# Side-chain swaps in a minibinder for NADH-quinone oxidoreductase subunit E

The target is NADH-quinone oxidoreductase subunit E from Alteromonadales.

Target sequence: MIANSKVKSIEQIISEIVEKKVGLPGALLPILHDIQHHFDYIPKKAIAIVAQGLQQTEAEIYGVITFYAHFQLNKPGRHIIEICRGEACQAMGSKALEKAIKSQLAVDFGQTTVDKNFTLEPVYCLGNCACSPSIKVADNVYGRMNSEKFAKLSEQLSLYKISLGEEL

Starting minibinder sequence: GSEELYEEFERSYKILKNKFRKFREFAKFIAENKGGENSEKDLKVFLRVAKKFFKDIIKFFKKFS

Folding the sequences together gives this model.
């Protein structure tokens, strides 16, 4: 089934980027920069499309993406959750909280959930030691966090996005 | 001061961690595609990237040792 002409698939957008710049000497880096500029990361589908368009192997494309620090293979989540791993939070049970959050979201640090809502990152000081263990979401620090409170918070953040769409 | 050094360490560590994540995914791709016609060529590309990554690790330790 051919897609509607008003809506371009990810593959179509990537193919257009490749076609626009394939004639340049050293086209791979400009193409990867444009792809990441458009999507905020390099979709894994792009590796095969870029390889085919440039007549290079997927390993060569993967290698360049890996080699240069700038390129991201994982889309950043809408909400970045920073889990405090500082000494005070560890004394208050952040290790158990960290494991529970990873399990609930099915991701490790530096990964983004399948629904693209959350990315986990570690942090070592949030300035909220008296209310440990703490996590941070955007500019908000949430203290005395536990598995049950996190499940409610993550649900609310997911619904907030769905309810408001992307206002802008 | 020590605050500036800690912030620089955190930034450098985040960069290195991200490269490791990508390197791990690249290794998985290589393992899943072994035995193909380009397997030896692909491994050579992977090893070149691995050498660069280990140089980055060494540079990190030298900077913050």
């Amino acid at each position: 089934m051919i897609a509607n002409s008003k809506v371009k698939s990810i593959e179509q957008i990537i193919s257009e980027i490749v076609e626009k710049k394939v004639g340049l000497p050293g086209a791979l880096l400009p193409i990867l920069h444009d792809i990441q500029h458009h999507f905020d990361y390099i979709p894994k589908k792009a590796i095969a499309i870029v390889a085919q368009g440039l007549q290079q192997t997927e390993a060569e494309i993967y290698g360049v993406i890996t080699f240069y620090a700038h390129f991201q293979l994982n889309k950043p989540g809408r909400h970045i959750i920073e889990i405090c791993r500082g000494e005070a939070c560890q004394a208050m049970g952040s290790k158990a909280l960290e494991k529970a959050i990873k399990s609930q979201l099915a991701v490790d640090f530096g990964q983004t959930t399948v629904d693209k809502n959350f990315t986990l990152e570690p942090v070592y000081c949030l300035g909220n030691c008296a209310c440990s263990p703490s996590i941070k979401v955007a500019d908000n620090v949430y203290g005395r966090m536990n598995s049950e409170k996190f499940a409610k918070l993550s649900e609310q953040l997911s619904l907030y996005k769905i309810s408001l769409g992307e206002e802008l | 001061g020590s605050e500036e050094l800690y912030e620089e360490f955190e930034r450098s560590y985040k960069i290195l961690k991200n490269k490791f994540r990508k390197f791990r995914e690249f290794a998985k791709f290589i393992a899943e595609n072994k035995g193909g016609e380009n397997s030896e060529k692909d491994l050579k590309v992977f090893l070149r990237v691995a050498k660069k990554f280990f140089k980055d690790i060494i540079k990190f330790f030298k900077k913050f040792s």

All structures and binding effects described here are computed predictions, not experimental findings.

## F26L

The first variant replaces the phenylalanine at position 26, on the binder's first helix, with leucine. The swap is predicted to diminish binding by a large margin, so the parent stays as it was. In the parent, F26 lies against A59, Y62, G63 and T66 of the target. With leucine, the model no longer settles on a reliable placement, so no new contacts can be read. A likely reason is that leucine, smaller and without an aromatic ring, fills this patch less well.

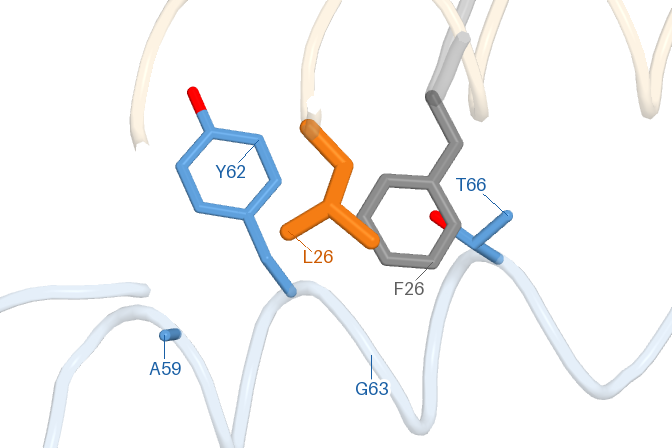
F26L, with the old side chain in gray, the new one in orange and target residues A59, Y62, G63 and T66 in blue. Dashes in these pictures mark polar contacts in a single prediction; the discussion ignores those that don't recur across predictions.

## R24Y/E25R/F26Q

This variant changes three neighbors on helix 1: R24 to tyrosine, E25 to arginine and F26 to glutamine. It is predicted to bind far more weakly, and none of the swaps is kept. The parent's R24 has no steady contact with the target, whereas E25 forms a salt bridge with the target's K44 and F26 packs against A59, Y62, G63 and T66. The variant's pose is too uncertain to show what replaces them. Arginine at 25 would put a positive charge where the parent pairs a negative one with K44, and this may contribute, but the three effects cannot be separated.

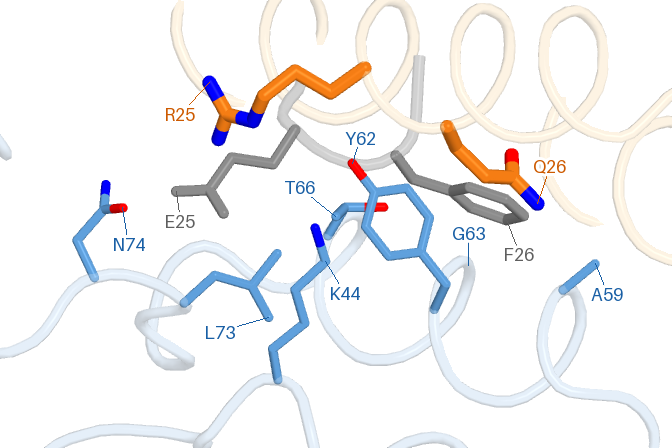
E25R and F26Q, shown with target residues including K44, A59, Y62, G63 and T66.

## E10K/K22E/K52I

Here two helix 1 residues reverse their charge, E10 to lysine and K22 to glutamate, while K52 on helix 2 becomes isoleucine. Computed binding goes down sharply, and the parent is retained. Of the three, K22 has the most to lose: its side chain hydrogen-bonds to the backbone of the target's I65, Y68 and F71 and packs on I65, T66 and L73. E10 only grazes Y124, and K52 rests on F67. The variant yields no dependable pose. Glutamate cannot supply lysine's positive charge, a plausible source of trouble at 22, though the other swaps may share in the loss.

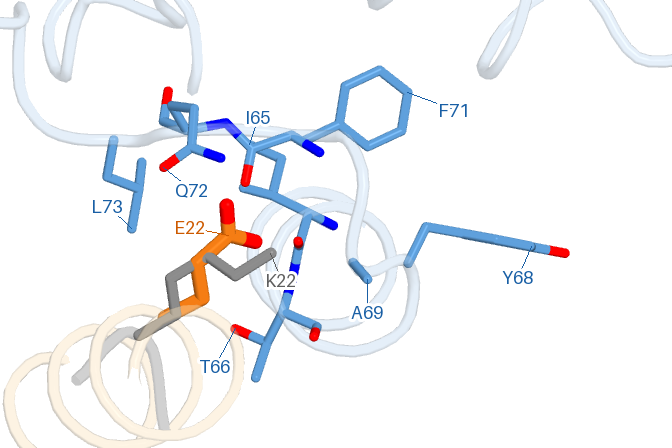
K22E, with the variant laid onto the parent's pose, near target residues I65, T66, Y68, F71 and L73.

## E10M/K41N/D42R

E10 on helix 1 becomes methionine, and two residues at the start of helix 2 change as well, K41 to asparagine and D42 to arginine. The variant comes out far behind in the prediction, leaving the parent in place. Before the swaps, K41 forms a salt bridge with the target's E60, D42 packs on A59, and E10 makes only slight contact with Y124. Afterwards the placement is unreliable. Asparagine is uncharged and cannot keep the salt bridge with E60, which may be part of the cost, but no single swap can be blamed.

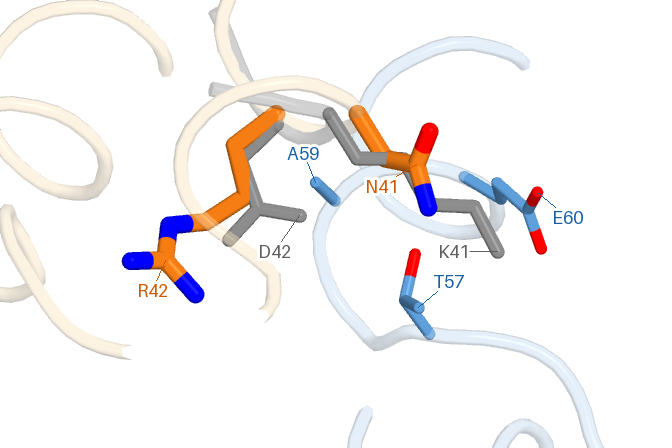
K41N and D42R, with the variant laid onto the parent's pose, near target residues T57, A59 and E60.

## N18Y/E25I/F29W

Three helix 1 positions change together: N18 to tyrosine, E25 to isoleucine and F29 to tryptophan. The set is predicted to destabilize the complex, a plain loss though not among the largest, and the parent carries on unchanged. This time the pose is readable. Y18 packs on the target's Q72, where N18 had hydrogen-bonded to it. I25 gives up the salt bridge with K44 and rests on L73 instead. W29 still packs on E58, A59 and Y62, as F29 did. The lost charge pairing at 25 is the clearest change in chemistry and may explain the drop, but the swaps were not tested apart.

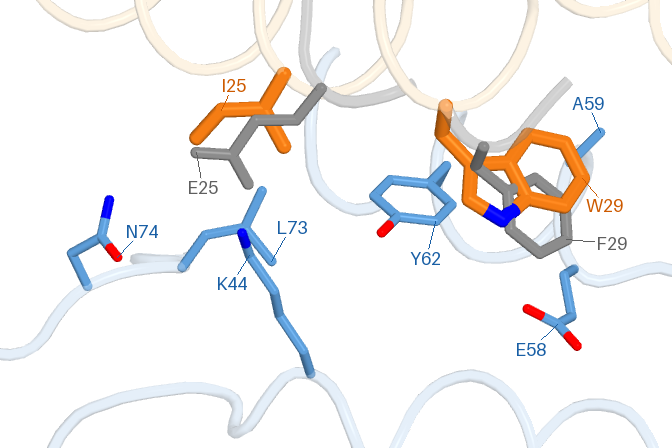
E25I and F29W, near target residues K44, E58, A59, Y62 and L73.

## K14Y

A single swap turns K14, on helix 1, into tyrosine. Computed binding goes up, and K14Y is carried forward into the new parent. The lysine had no steady contact with the target. The tyrosine packs on F109 and P122 and hydrogen-bonds to E121. Elsewhere, E3 now packs on E87, and E10 reaches R85 with both packing and a salt bridge. Tyrosine probably suits this spot because its ring can sit against nonpolar surface while its hydroxyl serves a polar neighbor.

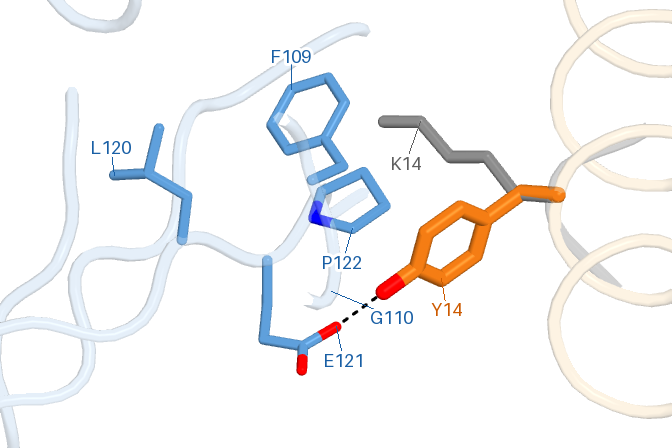
K14Y, with the old binder laid onto the new pose, near target residues F109, P122 and E121.

## K19E

Also on helix 1, K19 becomes glutamate. The prediction hardly moves, and the parent is kept. K19 hydrogen-bonds to the backbone of the target's F67 and packs on A69; E19 has no steady contact at all. F26 gains packing on T66, while E3 loses its touch on E87 and K22 loses packing on I65 and L73. Since removing K19's contacts costs so little in the model, they are probably not central to the computed binding.

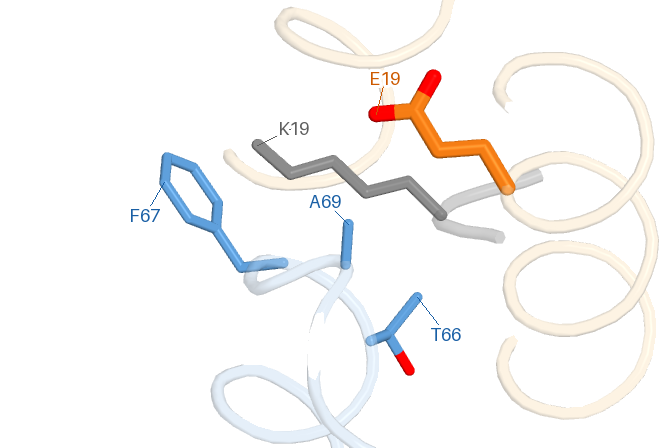
K19E, near target residues T66, F67 and A69.

## E7Y/R21S/V49L

E7 and R21 on helix 1 become tyrosine and serine, and V49 on helix 2 becomes leucine. This variant is predicted to bind more weakly, and the parent remains. E7 packs on the target's G86 and Y124 with its negative charge near that of E87. Y7 sheds that like-charge proximity, keeps Y124 and adds a hydrogen bond to its backbone. R21 has no steady contact before or after. L49 keeps G63 but loses T66, and E10 no longer packs on R85. The bulkier leucine may fit less well at 49, though the combined test leaves this open.

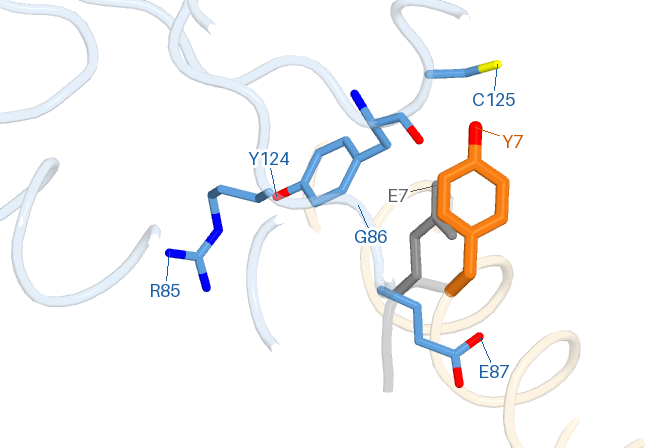
E7Y, near target residues R85, G86, E87 and Y124.

## S12E/E40K/D56Q

S12 on helix 1 becomes glutamate, while on helix 2 E40 becomes lysine and D56 becomes glutamine. The variant comes out ahead in the prediction, and all three swaps join K14Y in the parent. None of these positions has a steady target contact before or after the change. The contacts therefore do not explain the gain, and nothing here shows which swap matters.

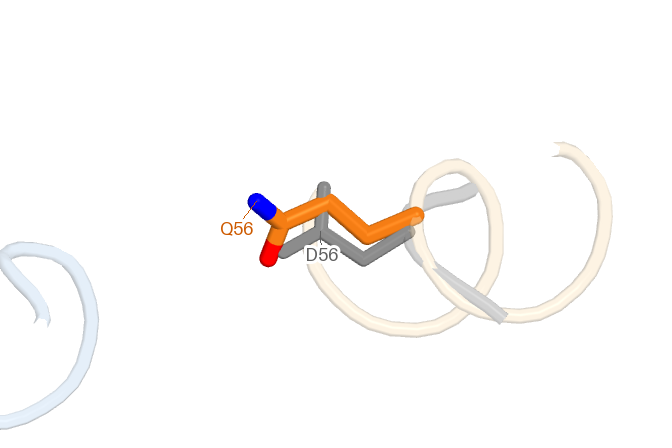
D56Q, with no target residue close enough to be drawn.

## K22Q/F23Y/D42S

On helix 1, K22 becomes glutamine and F23 becomes tyrosine; on helix 2, D42 becomes serine. Binding is predicted to weaken greatly, so the parent stands. Q22 keeps a hydrogen bond to the backbone of F71 and packing on T66, but loses the links to the backbone of I65 and Y68 and the packing on I65 and L73. Y23 gives up F23's contact with T66, S42 only brushes A59, and F26 gains packing on T66. Glutamine's shorter, uncharged side chain probably replaces lysine poorly, although the other swaps could add to the loss.

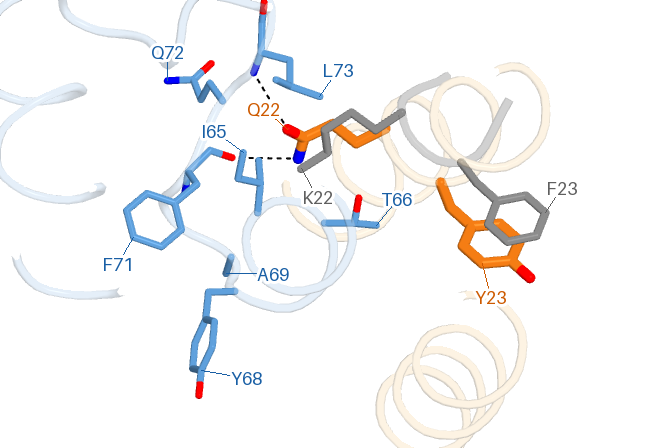
K22Q and F23Y, near target residues I65, T66, Y68, F71 and L73.

## Y6I/F23W/F29R

Three aromatic residues of helix 1 change: Y6 to isoleucine, F23 to tryptophan and F29 to arginine. The result is a large predicted loss of binding, and nothing is adopted. Y6 had only a faint contact with the target's K95, which disappears. W23 touches T66 more lightly than F23 does. R29 gains a salt bridge with E58 and still packs on Y62, but no longer on A59. The new charge pair may not make up for the lost aromatic packing, though F29R is not isolated here.

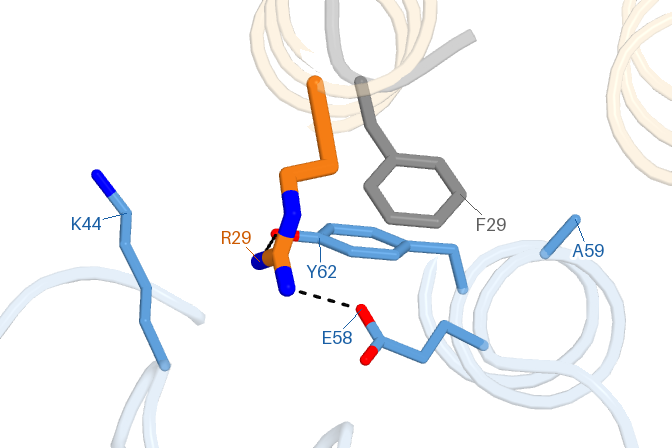
F29R, near target residues K44, E58, A59 and Y62.

## R11W/K19L/V49Y

R11 and K19 on helix 1 become tryptophan and leucine, and V49 on helix 2 becomes tyrosine. Computed binding goes down, and the parent is unchanged. W11 packs on P122 instead of Y124. L19 lies on T66 and F67, without K19's hydrogen bond to the backbone of F67. Y49 hydrogen-bonds to E60 and packs on G63 and F67, giving up T66. Meanwhile Y14 loses its hydrogen bond to the backbone of G110, and K22 loses packing on I65 and L73, even as K22 gains a hydrogen bond to the backbone of T66 and R48 a salt bridge with E60. The larger side chains may disturb neighboring contacts, but which one does so is unknown.

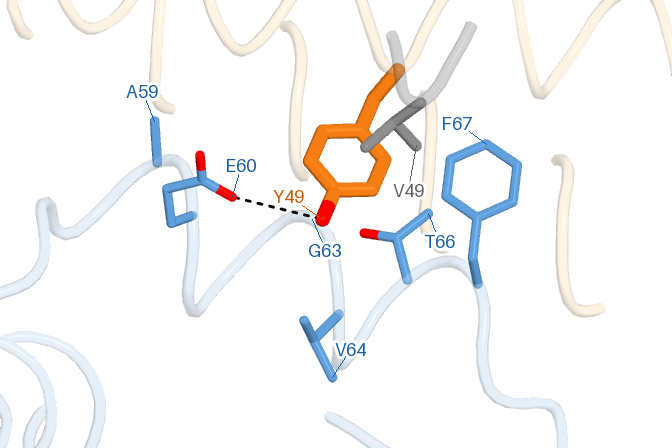
V49Y, near target residues A59, E60, G63, T66 and F67.

## E4L/K22A/F29R

All on helix 1, E4 becomes leucine, K22 alanine and F29 arginine. The variant is predicted to bind much more weakly, and the parent holds. L4 loses E4's contact with E87. A22 still packs on I65 and T66, but the hydrogen bonds to the backbone of I65, Y68 and F71 are gone. R29 keeps a salt bridge with E58 without packing on A59 or Y62. Alanine has no polar group to replace lysine's, a likely part of the loss, but F29R confounds the reading. Smaller shifts occur elsewhere, including the loss of K52's contact with F67.

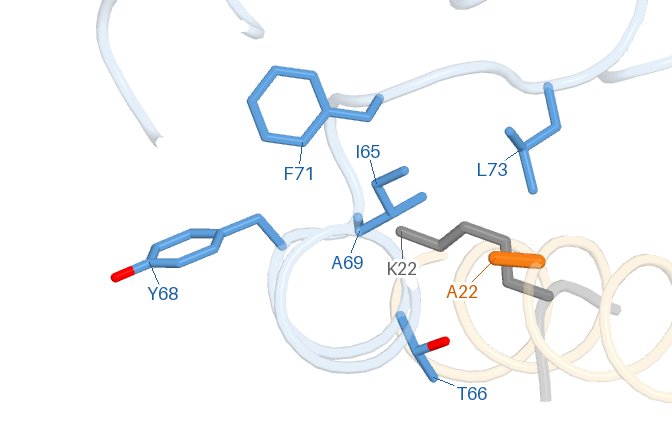
K22A, near target residues I65, T66, Y68, F71 and L73.

## A31K/E37P/F53L

A31 on helix 1 becomes lysine, E37 in the loop between the helices becomes proline, and F53 on helix 2 becomes leucine. Together they are predicted to boost binding, and all three enter the parent. Neither K31 nor P37 has a steady target contact. L53 packs on F67, which F53 did not, and nearby Q56 now packs there too, while V49 loses T66. The added nonpolar contact at F67 may help, but the swaps away from the interface could matter as much.

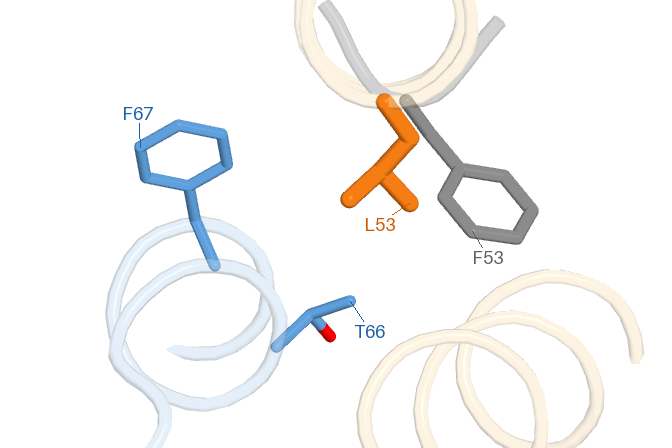
F53L, near target residues T66 and F67.

## E3G/E7D/E10R

Three acidic residues near the start of helix 1 change: E3 to glycine, E7 to aspartate and E10 to arginine. Predicted binding stays about level, so the parent is kept. G3 barely meets E87. D7 moves from Y124 to G86 and E87, and hydrogen-bonds to the backbone of E87. R10 trades the salt bridge with R85 for a like charge nearby, yet also hydrogen-bonds to Q90 and the backbone of R85 and packs on Y124. These new contacts may offset the lost charge pair.

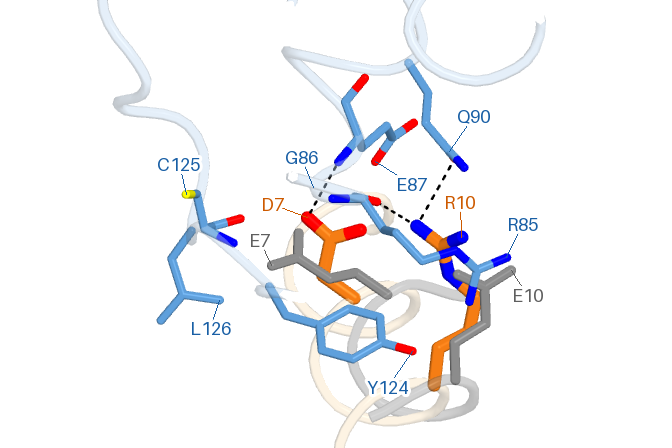
E7D and E10R, near target residues R85, G86, E87, Q90 and Y124.

## N18K

N18, on helix 1, becomes lysine. The swap leaves computed binding essentially unchanged and is not carried forward. N18 has no steady contact in this parent, and K18 merely grazes the target's A69. With so little contact either way, a neutral result is unsurprising.

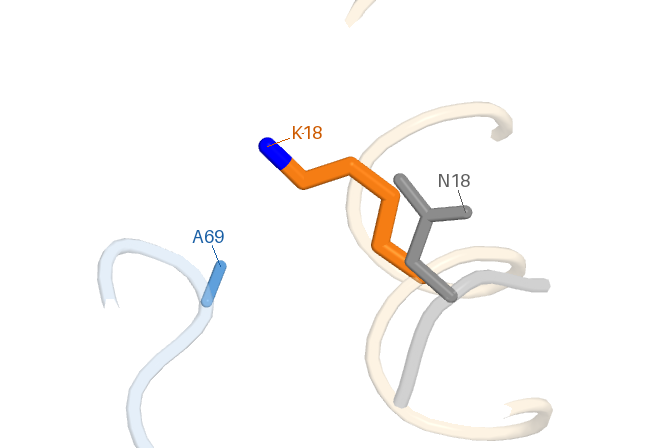
N18K, near target residue A69.

## E7D/R21E/K22R

On helix 1, E7 becomes aspartate, R21 glutamate and K22 arginine. The prediction shows no clear change, and the parent continues. D7 swaps packing on Y124 for a hydrogen bond to Q90, and E21 loses a slight touch on N74. R22 keeps the hydrogen bonds to the backbone of I65, Y68 and F71, adds T66, and still packs on I65, T66 and L73. Arginine probably works here because it preserves lysine's positive charge and length.

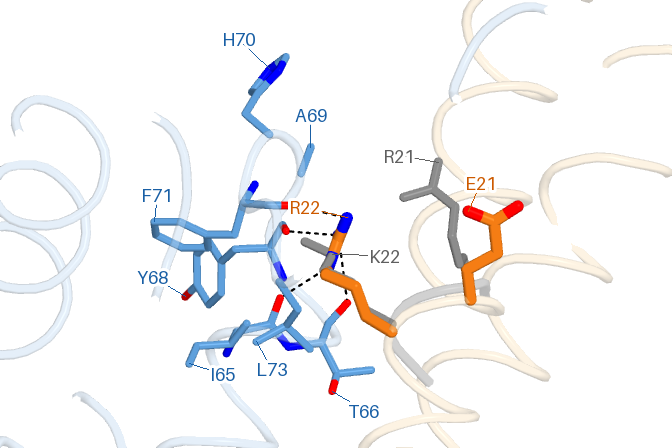
R21E and K22R, near target residues I65, T66, Y68, F71 and L73.

## E7Q/K19Y/F29R

The last variant puts glutamine at E7, tyrosine at K19 and arginine at F29, all on helix 1. It falls far behind in the prediction, and the parent is left intact. Q7 hydrogen-bonds to and packs on Q90 instead of Y124. Y19 keeps F67 but loses A69 and the hydrogen bond to the backbone of F67. R29 again pairs with E58 and packs on Y62, but not on A59. L53 also loses F67. Reduced nonpolar packing at 29 is a plausible contributor, though not an isolated one.

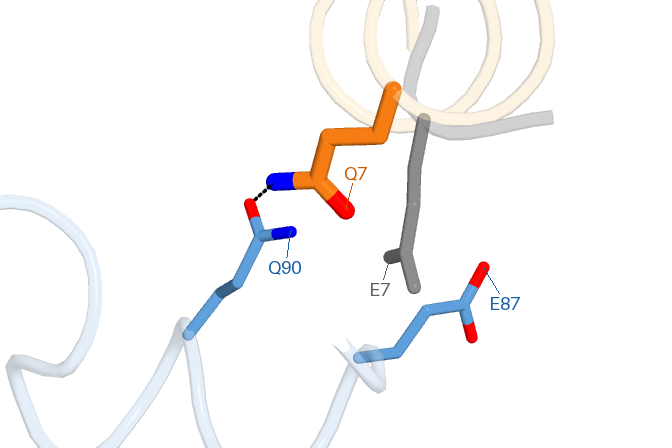
E7Q, with the old binder laid onto the new pose, near target residues E87 and Q90.

## The final design

The best design carries K14Y, S12E, E40K, D56Q, A31K, E37P and F53L, and is predicted to bind far more tightly than the starting minibinder.

Final minibinder sequence: GSEELYEEFEREYYILKNKFRKFREFAKFIKENKGGPNSKKDLKVFLRVAKKLFKQIIKFFKKFS

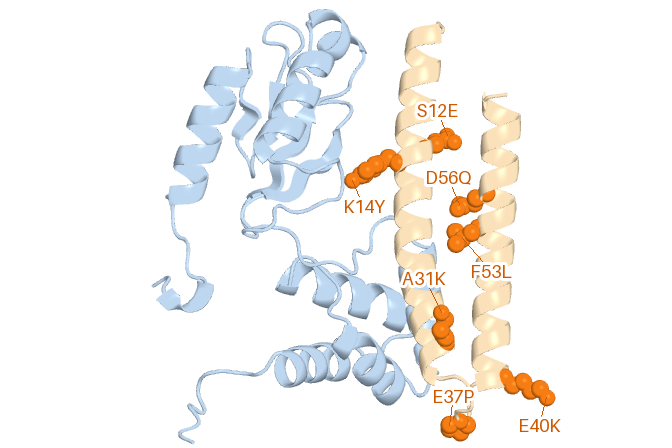
The whole final complex, with the target in pale blue, the binder in pale orange and the side chains that differ from the start as orange spheres.

## What this target wants from a binder

The predictions favor a first helix that carries most of the interface, with a second helix supporting it. At 26, they favor phenylalanine against A59, Y62 and G63; leucine alone is costly there. Phenylalanine also looks best at 29, beside E58, A59 and Y62. Every variant with arginine at 29 loses heavily, always in company with other swaps, so the warning is strong but not proven.

Position 22 appears to need a long, positively charged side chain that can reach the backbone around I65, Y68 and F71. Arginine is tolerated in a combination, while glutamate, glutamine and alanine all appear in variants with large losses. Tyrosine at 14 is the clearest single gain, meeting F109, P122 and E121. On helix 2, leucine at 53 offers nonpolar contact with F67, and valine at 49 is the safer choice over leucine or tyrosine, though neither position was tested alone.

Charge deserves care. Glutamate at 25 faces K44, and both variants that remove it do worse, again alongside other swaps. The acidic residues near E87 seem less critical, since one combination altering several of them is neutral. Positions 18 and 19 tolerate some change: lysine at 18 and glutamate at 19 each leave the prediction about level. Finally, gains can come with swaps that never touch the target, so contacts alone are an incomplete guide.